# Tuning a minibinder against a helix-hairpin-helix protein

The target, a helix-hairpin-helix domain-containing protein from Metamycoplasma (possibly one domain of it): MTLYKIGKIINIDKDYVIFENNDVGELINIPDVKRFKEGETRKIFISSIENEYTKTTYGFEDIKELILFEDLISLQGIGPKKAMLLLNNGWKTIANWLADNYRDKIHSITYISPRAWGDISDYYSKKYQKWVENNFDPRLNNYWGTSWNNE

The starting binder, an 86-residue minibinder: SEDERELERILRRAAGMSNEEAADYLFFKLGYAMYLARVVAAELRVFRLGEEEAERKRERLAVLLEVARRLFRAGERRRREWRAEQ

Predicted starting complex, target first:
């Protein structure tokens, strides 16, 4: 699993960058690309989503944004495309909307209905219960798998 | 701590809601507390932090886990009360 890469922003498009690391150019899907500039060197946090037919790489400026993306795609009805559309508004904005239970703002974004709001709260209660039942301890970073190395 | 003060504000607000509304609100806030806990845990694992900063983050993580536990228990209580109304 790759958590982050350090490299150069070679080219920026509407919803991705070309990212050069160790002489390798890679297309990384990134929301809110306006925060990047061509020629700069950046640490980019990575989420790779893979099935039998495709591998899609998503990139983020901050580990908080990466974790937020992972949470968003875990919600029913929100896949990577919808999560990227949400994050185009700025990830701190989305985190604040979620923190404040800001239903009207979330509802104004296409794809999340008032009915889905109840499903989200039920999802979180079940997710927490699974944490407790499975002896899951986020202090040991078990969410990311078991690792004891200090990076 | 600010996380504990926020919890008390959340619990006060939930007290003024119907049981159904309170349960939904509390479980939504549980989701955010779990997000914050994962963020702090990831920072402790990923970054090379100074000893003082690492200790502050470990202390905050412990608080966030307790906040999550209290939100879950409160949400469960209000959900049970709501179901008893049905």
């Amino acid at each position: 699993m790759t958590l982050y890469k350090i490299g150069k922003i070679i080219n920026i498009d509407k919803d991705y960058v070309i990212f050069e690391n160790n002489d390798v150019g890679e297309l990384i899907n990134i929301p809110d690309v306006k925060r990047f500039k061509e020629g700069e060197t950046r640490k980019i946090f990575i989420s790779s989503i893979e099935n039998e037919y495709t591998k899609t790489t998503y990139g983020f400026e901050d580990i908080k944004e990466l974790i937020l993306f992972e949470d968003l795609i875990s919600l029913q009805g929100i896949g990577p495309k919808k999560a990227m559309l949400l994050l185009n508004n700025g990830w701190k904005t989305i985190a604040n909307w979620l923190a404040d239970n800001y239903r009207d703002k979330i509802h104004s974004i296409t794809y999340i209905s008032p009915r889905a709001w109840g499903d989200i709260s039920d999802y979180y209660s079940k997710k927490y219960q699974k944490w407790v039942e499975n002896n899951f301890d986020p202090r040991l970073n078990n969410y990311w798998g078991t690792s004891w190395n200090n990076e | 701590s600010e996380d504990e003060r926020e919890l008390e504000r959340i619990l006060r607000r939930a007290a003024g809601m119907s049981n159904e509304e309170a349960a939904d609100y509390l479980f939504f806030k549980l989701g955010y507390a779990m997000y914050l806990a994962r963020v702090v845990a990831a920072e402790l694992r990923v970054f090379r932090l100074g000893e003082e900063e690492a200790e502050r983050k470990r202390e905050r993580l412990a608080v966030l886990l307790e906040v999550a536990r209290r939100l879950f228990r409160a949400g469960e209580r209000r959900r049970r009360e709501w179901r008893a109304e049905q």

The binder's second helix lies across a mostly helical site, running from target Ser121 past Leu98 and Ile67 to Ile63. Its third helix meets target Tyr128 and the loop around Pro138. All structures and outcomes here are computed, and remain unverified by experiment.

## Candidate 1: K29R, F47Y, A68P

Introducing K29R, F47Y and A68P greatly increases predicted affinity over the starting binder. In a binder loop, Tyr47 still rests on target Phe45 and Ile63, while adding hydrogen bonds to Asp62 and the Ile63 backbone. Binder Arg29 keeps its hydrogen bond to the target's Ala99 backbone and now packs there too. Binder Pro68, like alanine, meets target Tyr128. The added contacts plausibly help, and all three substitutions enter the running best.

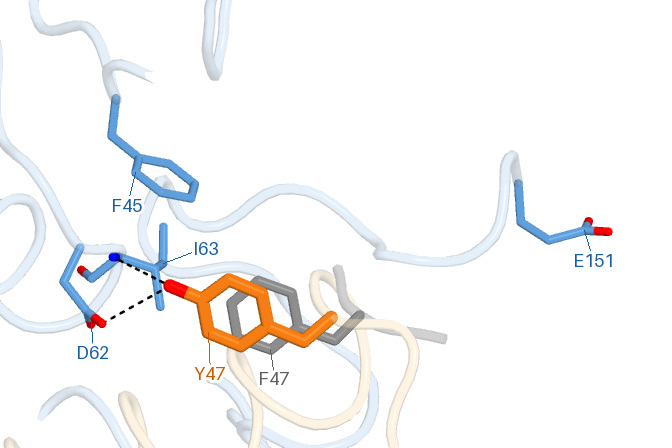
F47Y near target Phe45, Asp62 and Ile63, with the old side chain gray, the new one orange and target residues blue. Each close-up shows one of several predicted models, with close polar atoms joined by dashes; the text follows the consensus of the predictions, so the two can differ.

## Candidate 2: A37E, R45L, F72P

The predicted change in binding for A37E, R45L and F72P is a large decrease. No reliable complex emerges. Proline removes the binder ring that covered target Ser125, Tyr128 and Gln129, and may distort the third helix. Leucine cannot make binder Arg45's side-chain hydrogen bonds.

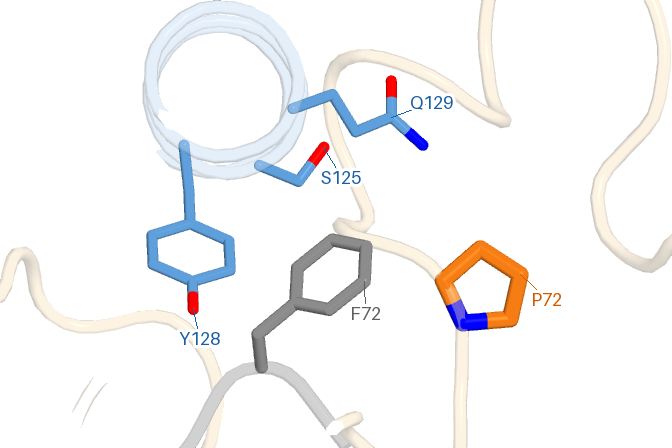
F72P overlaid on the earlier pose, beside target Ser125, Tyr128 and Gln129.

## Candidate 3: L30Y, L65K

With L30Y and L65K, modelled binding worsens sharply. The binder's placement becomes uncertain. Its leucines lay against target Tyr128 and the Pro138 loop respectively, where extra bulk or a charge may fit poorly.

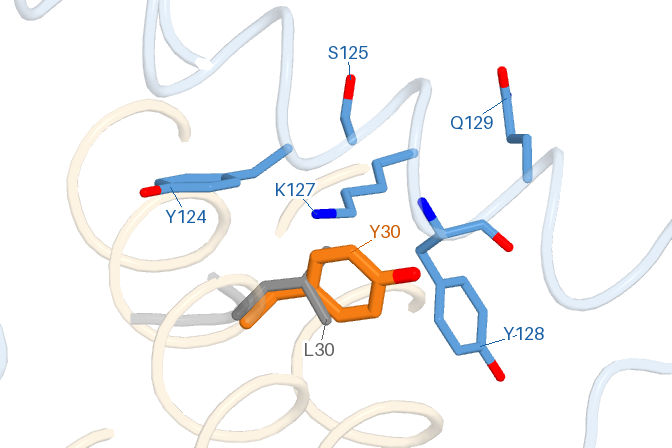
L30Y overlaid on the earlier pose, near target Tyr124, Lys127 and Tyr128.

## Candidate 4: D24P, Y47F, F72Y

Introducing D24P, Y47F and F72Y greatly lowers predicted affinity. The model finds no convincing arrangement. Binder position 47 loses its hydroxyl, and proline may disturb the helix where binder Asp24 had a backbone hydrogen bond with target Ser121.

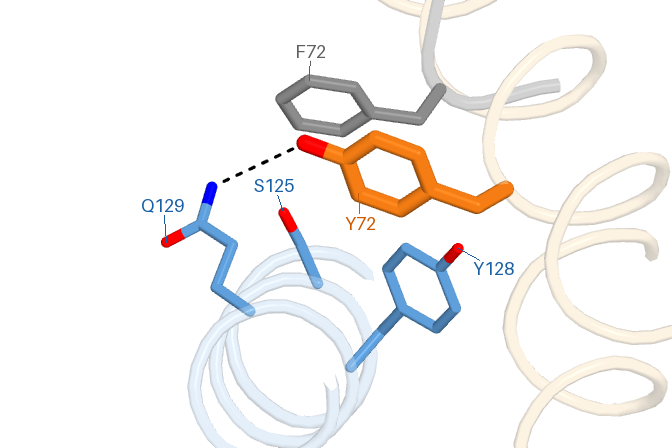
F72Y beside target Ser125, Tyr128 and Gln129.

## Candidate 5: F28L, Y32Q

For F28L and Y32Q, the computed change in binding is a steep drop. Binder Phe28 nestled among target Leu98, Asn101, Trp117 and Ile120, whereas leucine only grazes Leu98 and Ile120. Binder Gln32 keeps target Ala99 but loses Ala95. Thinner hydrophobic packing is a likely cause.

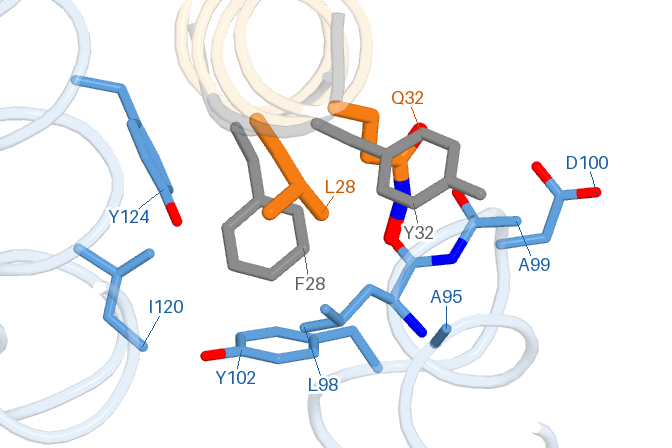
F28L and Y32Q near target Ala95, Leu98, Ala99 and Ile120.

## Candidate 6: Y25R, F28Q, R29Y

Predicted binding is much worse with Y25R, F28Q and R29Y. Polar Gln28 hardly engages the target's Leu98 pocket, and binder Tyr29 lacks arginine's hydrogen bond to the target's Ala99 backbone. Binder position 25 stays peripheral.

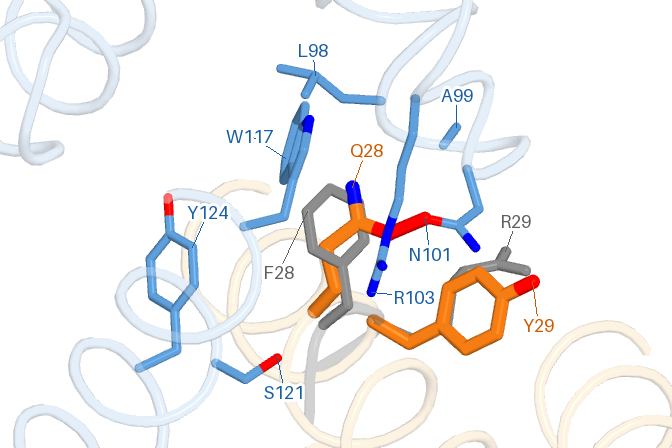
F28Q and R29Y near target Leu98, Ala99 and Trp117.

## Candidate 7: G31Y, A37G, R38N

Introducing G31Y, A37G and R38N sharply reduces expected affinity. Binder Tyr31 gains packing against target Asp71, Leu98 and Tyr124. However, short, neutral Asn38 gives up arginine's salt bridge to target Asp71 and most of its contact with Trp131 and Tyr143. Those losses, perhaps with Gly37 loosening the binder helix, may outweigh the gain.

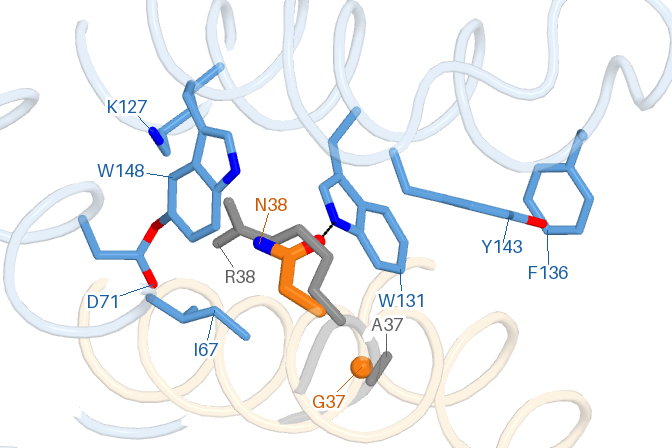
R38N and A37G near target Asp71, Trp131 and Tyr143.

## Candidate 8: Y35W, R45Y, L61Y

The predicted effect of Y35W, R45Y and L61Y is a large loss of binding. The complex cannot be modelled reliably. Binder Tyr35 lay on target Ile67 and Leu68 and hydrogen-bonded to the Lys64 backbone, a fit that bulkier tryptophan may not reproduce.

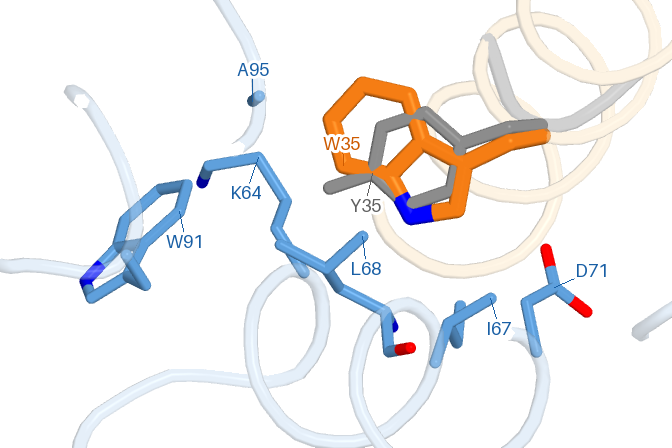
Y35W beside target Lys64, Ile67 and Leu68.

## Candidate 9: D24Y, R45N, P68A

With D24Y, R45N and P68A, computed binding weakens greatly. No dependable pose remains to explain why. Asparagine may be too short to replace binder Arg45, which reached target Trp148 and the Arg139 backbone.

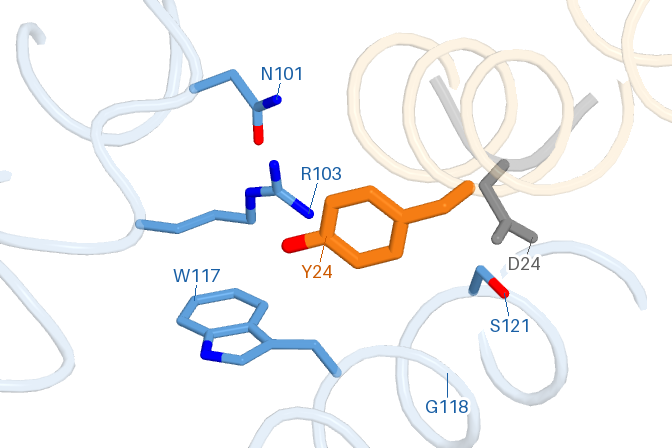
D24Y near target Arg103, Trp117 and Ser121.

## Candidate 10: F28Q, Y32F

Introducing F28Q and Y32F decreases predicted affinity. Binder Gln28 retains target Asn101 and Ile120 but loses Leu98 and Trp117. Binder Phe32 picks up target Leu98, which may partly compensate and explain why this drop is milder than candidate 6's.

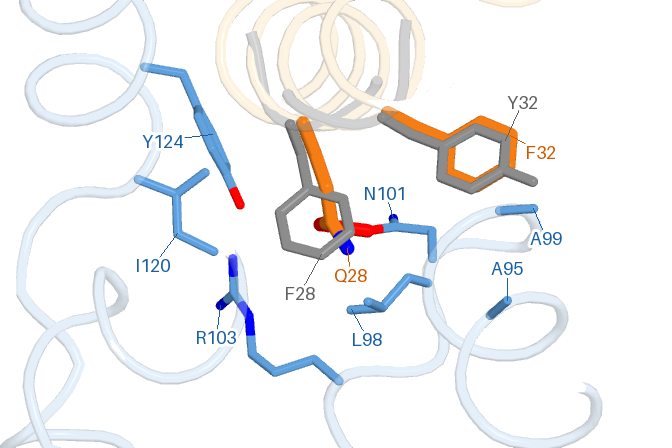
F28Q and Y32F near target Leu98, Ala99, Asn101 and Ile120.

## Candidate 11: F28G, R45E, P68A

Modelled binding falls steeply for F28G, R45E and P68A. Glycine leaves the target's Leu98 pocket essentially empty. Binder Glu45 touches target Trp144 but loses the hydrogen bond to the Arg139 backbone. New salt bridges to target Arg103 and Asp100 apparently cannot compensate.

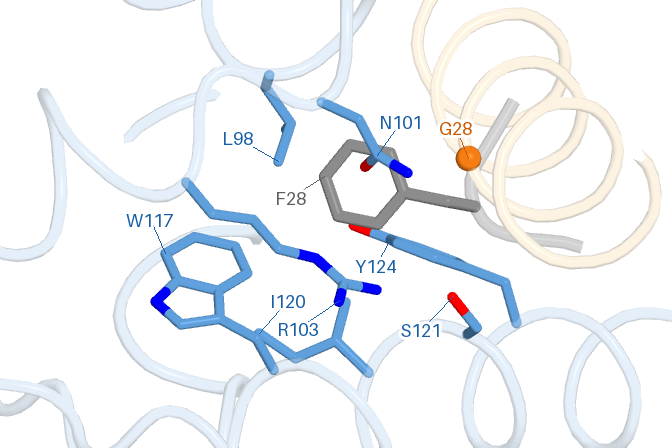
F28G beside target Leu98, Trp117 and Ile120.

## Candidate 12: A37R, P68N

Predicted binding is far poorer with A37R and P68N. Binder Arg37 gains target Trp131 and a salt bridge to Glu151, while binder Asn68 keeps target Tyr128. Elsewhere, binder Met34, Val39 and Ala41 each lose packing. The long arginine may displace its neighbors, though the contacts leave the cause unclear.

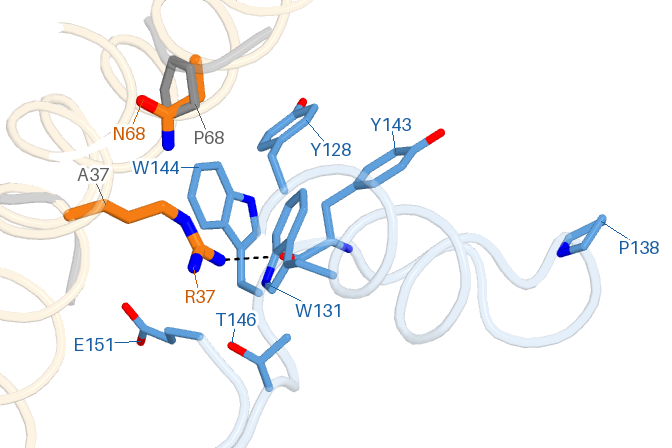
A37R and P68N near target Tyr128, Trp131 and Glu151.

## Candidate 13: F27L, A41G

Introducing F27L and A41G increases predicted affinity. Binder Leu27 covers target Ser121 and Ser125 as phenylalanine did, and binder Gly41 only brushes target Pro138 and Tyr143. Binder Asp24 gains a salt bridge to target Arg103, and binder Ala37 meets target Trp131, though Phe28 and Arg45 lose some contacts. Smaller side chains may let the helix settle differently. Both substitutions join the running best.

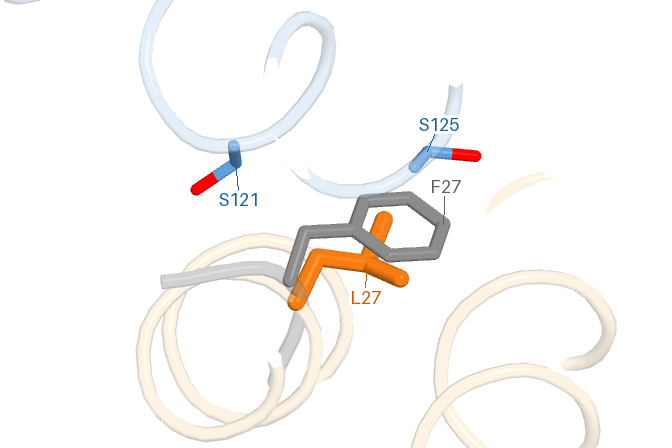
F27L beside target Ser121 and Ser125.

## Candidate 14: F28L, V39Q

For F28L and V39Q, the expected change in binding is a large decrease. The binder has no well-defined placement. It again lacks the Phe28 ring, and polar glutamine replaces a valine that sat against target Lys64 and Ile67.

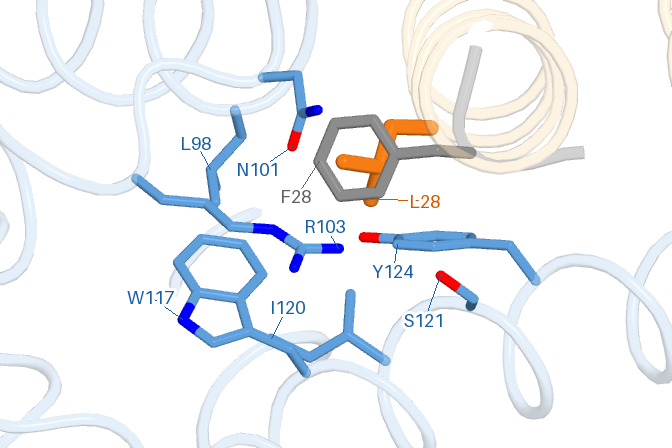
F28L near target Leu98, Ile120 and Tyr124.

## Candidate 15: L27F, G31W, Y32H

With L27F, G31W and Y32H, modelled binding improves. Where glycine scarcely reached the target, binder Trp31 packs against target Leu68, Leu98 and Tyr124 and hydrogen-bonds to Asp71. Binder His32 keeps only target Ala99, and restored Phe27 has the same partners as leucine.

Filling the gap at position 31 is the likeliest benefit, though it is not tested alone. Tyrosine also packed there in candidate 7, but without the hydrogen bond and alongside the loss of binder Arg38. All three substitutions pass into the running best.

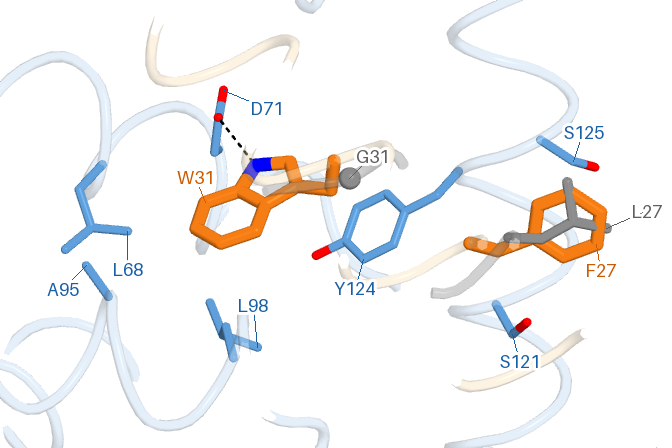
G31W and L27F near target Leu68, Asp71, Leu98, Ser121 and Tyr124.

## Candidate 16: G41V, R45Y, P68L

Introducing G41V, R45Y and P68L greatly decreases predicted affinity. Binder Val41 and Leu68 add packing. But binder Arg45 had been hydrogen-bonding to the backbone of target Pro138, Arg139 and Asn141, and tyrosine keeps only the Arg139 bond. Binder Phe28 also loses target Ile120, Ser121 and Tyr124, suggesting that added bulk shifts the helix.

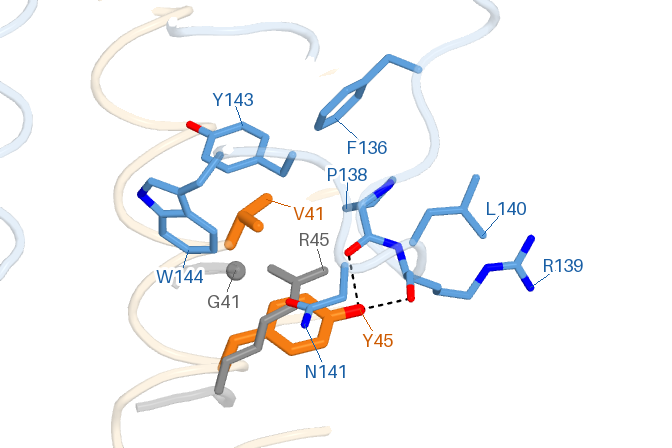
R45Y and G41V beside target Pro138, Arg139, Asn141 and Trp144.

## Candidate 17: R29S, V46S

The computed outcome of R29S and V46S is much weaker binding. No trustworthy complex forms. Serine cannot replace binder Arg29's salt bridge to target Asp100, and is probably too small and polar for Val46's place against target Phe45, Ile63 and Trp144.

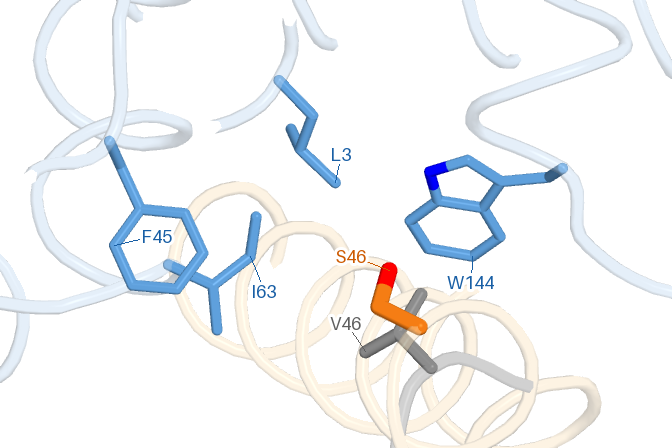
V46S near target Phe45, Ile63 and Trp144.

## Candidate 18: H32L, E43W, R69Q

Predicted binding deteriorates sharply with H32L, E43W and R69Q. The pose is unresolved. Losing binder Glu43's salt bridge to target Lys64 may contribute, despite removing a like charge near target Asp62. Binder His32 and Arg69 had little target contact.

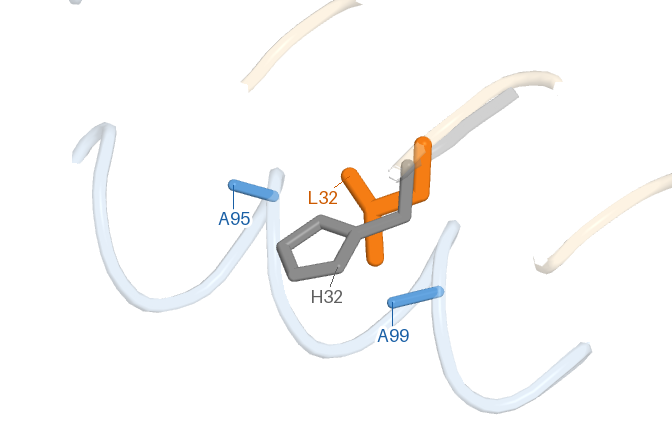
H32L overlaid on the earlier pose, beside target Ala95 and Ala99.

## Candidate 19: Y25T, W31R, L61W

Introducing Y25T, W31R and L61W greatly reduces expected affinity. The model cannot place the binder with confidence. Binder Arg31 could in principle pair with target Asp71, but would bring charge into the largely hydrophobic space between Leu68, Leu98 and Tyr124. Binder Trp61 may also crowd target Arg139.

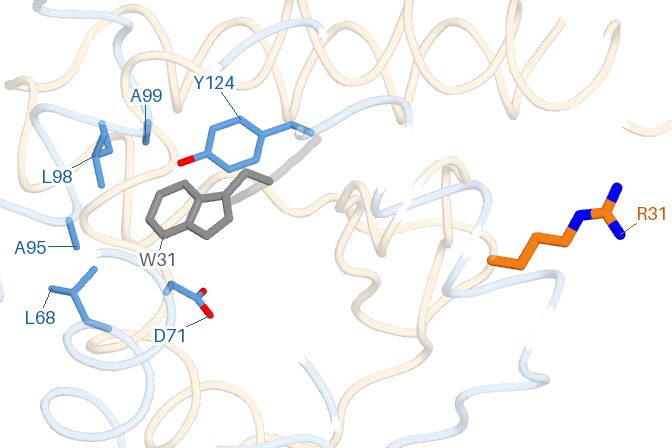
W31R overlaid on the earlier pose, near target Leu68, Asp71, Leu98 and Tyr124.

## The final design

The best design overall is candidate 15: SEDERELERILRRAAGMSNEEAADYLFFRLWHAMYLARVVGAELRVYRLGEEEAERKRERLAVLLEVPRRLFRAGERRRREWRAEQ

It carries K29R, G31W, Y32H, A41G, F47Y and A68P. Its modelled interface is confident, and its predicted binding is far better than the starting binder's.

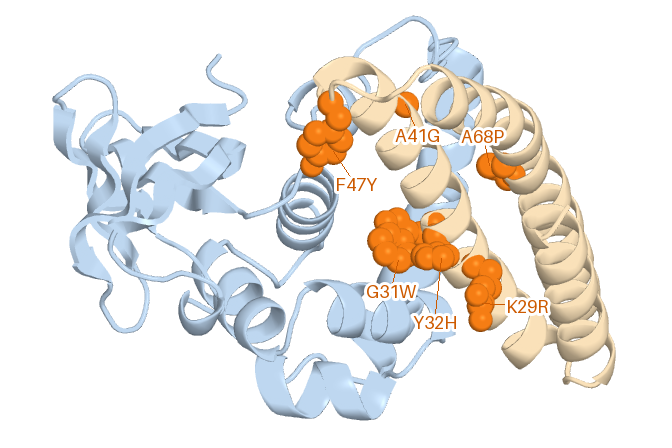
The final complex, with the target pale blue, the binder pale orange and side chains that differ from the start as orange spheres.

## What this target wants from a binder

Substitutions always come in groups here, so preferences at individual positions are inferences.

The predictions favor an aromatic core on the binder's second helix. Phe28 fills the pocket by target Leu98 and Ile120, Trp31 combines packing with a hydrogen bond to target Asp71, and Tyr35 covers target Ile67 and Leu68. Binder Val39 and Val46 extend this hydrophobic face, while Leu30, Pro68 and Phe72 surround target Tyr128.

They also favor polar groups with well-placed partners. Binder Arg29, Arg38 and Glu43 pair with target Asp100, Asp71 and Lys64 respectively. Binder Arg45 reaches the backbone of the target's Pro138 loop, and Tyr47 hydrogen-bonds to target Asp62 and Ile63.

Small side chains appear preferable at binder positions 37 and 41. Position 27 accepts leucine or phenylalanine, and position 32 tolerates histidine alongside Trp31.

The predictions argue against shrinking Phe28, replacing Arg45 or Pro68, and putting polar or charged groups on the hydrophobic face. New contacts are not enough when established ones are lost.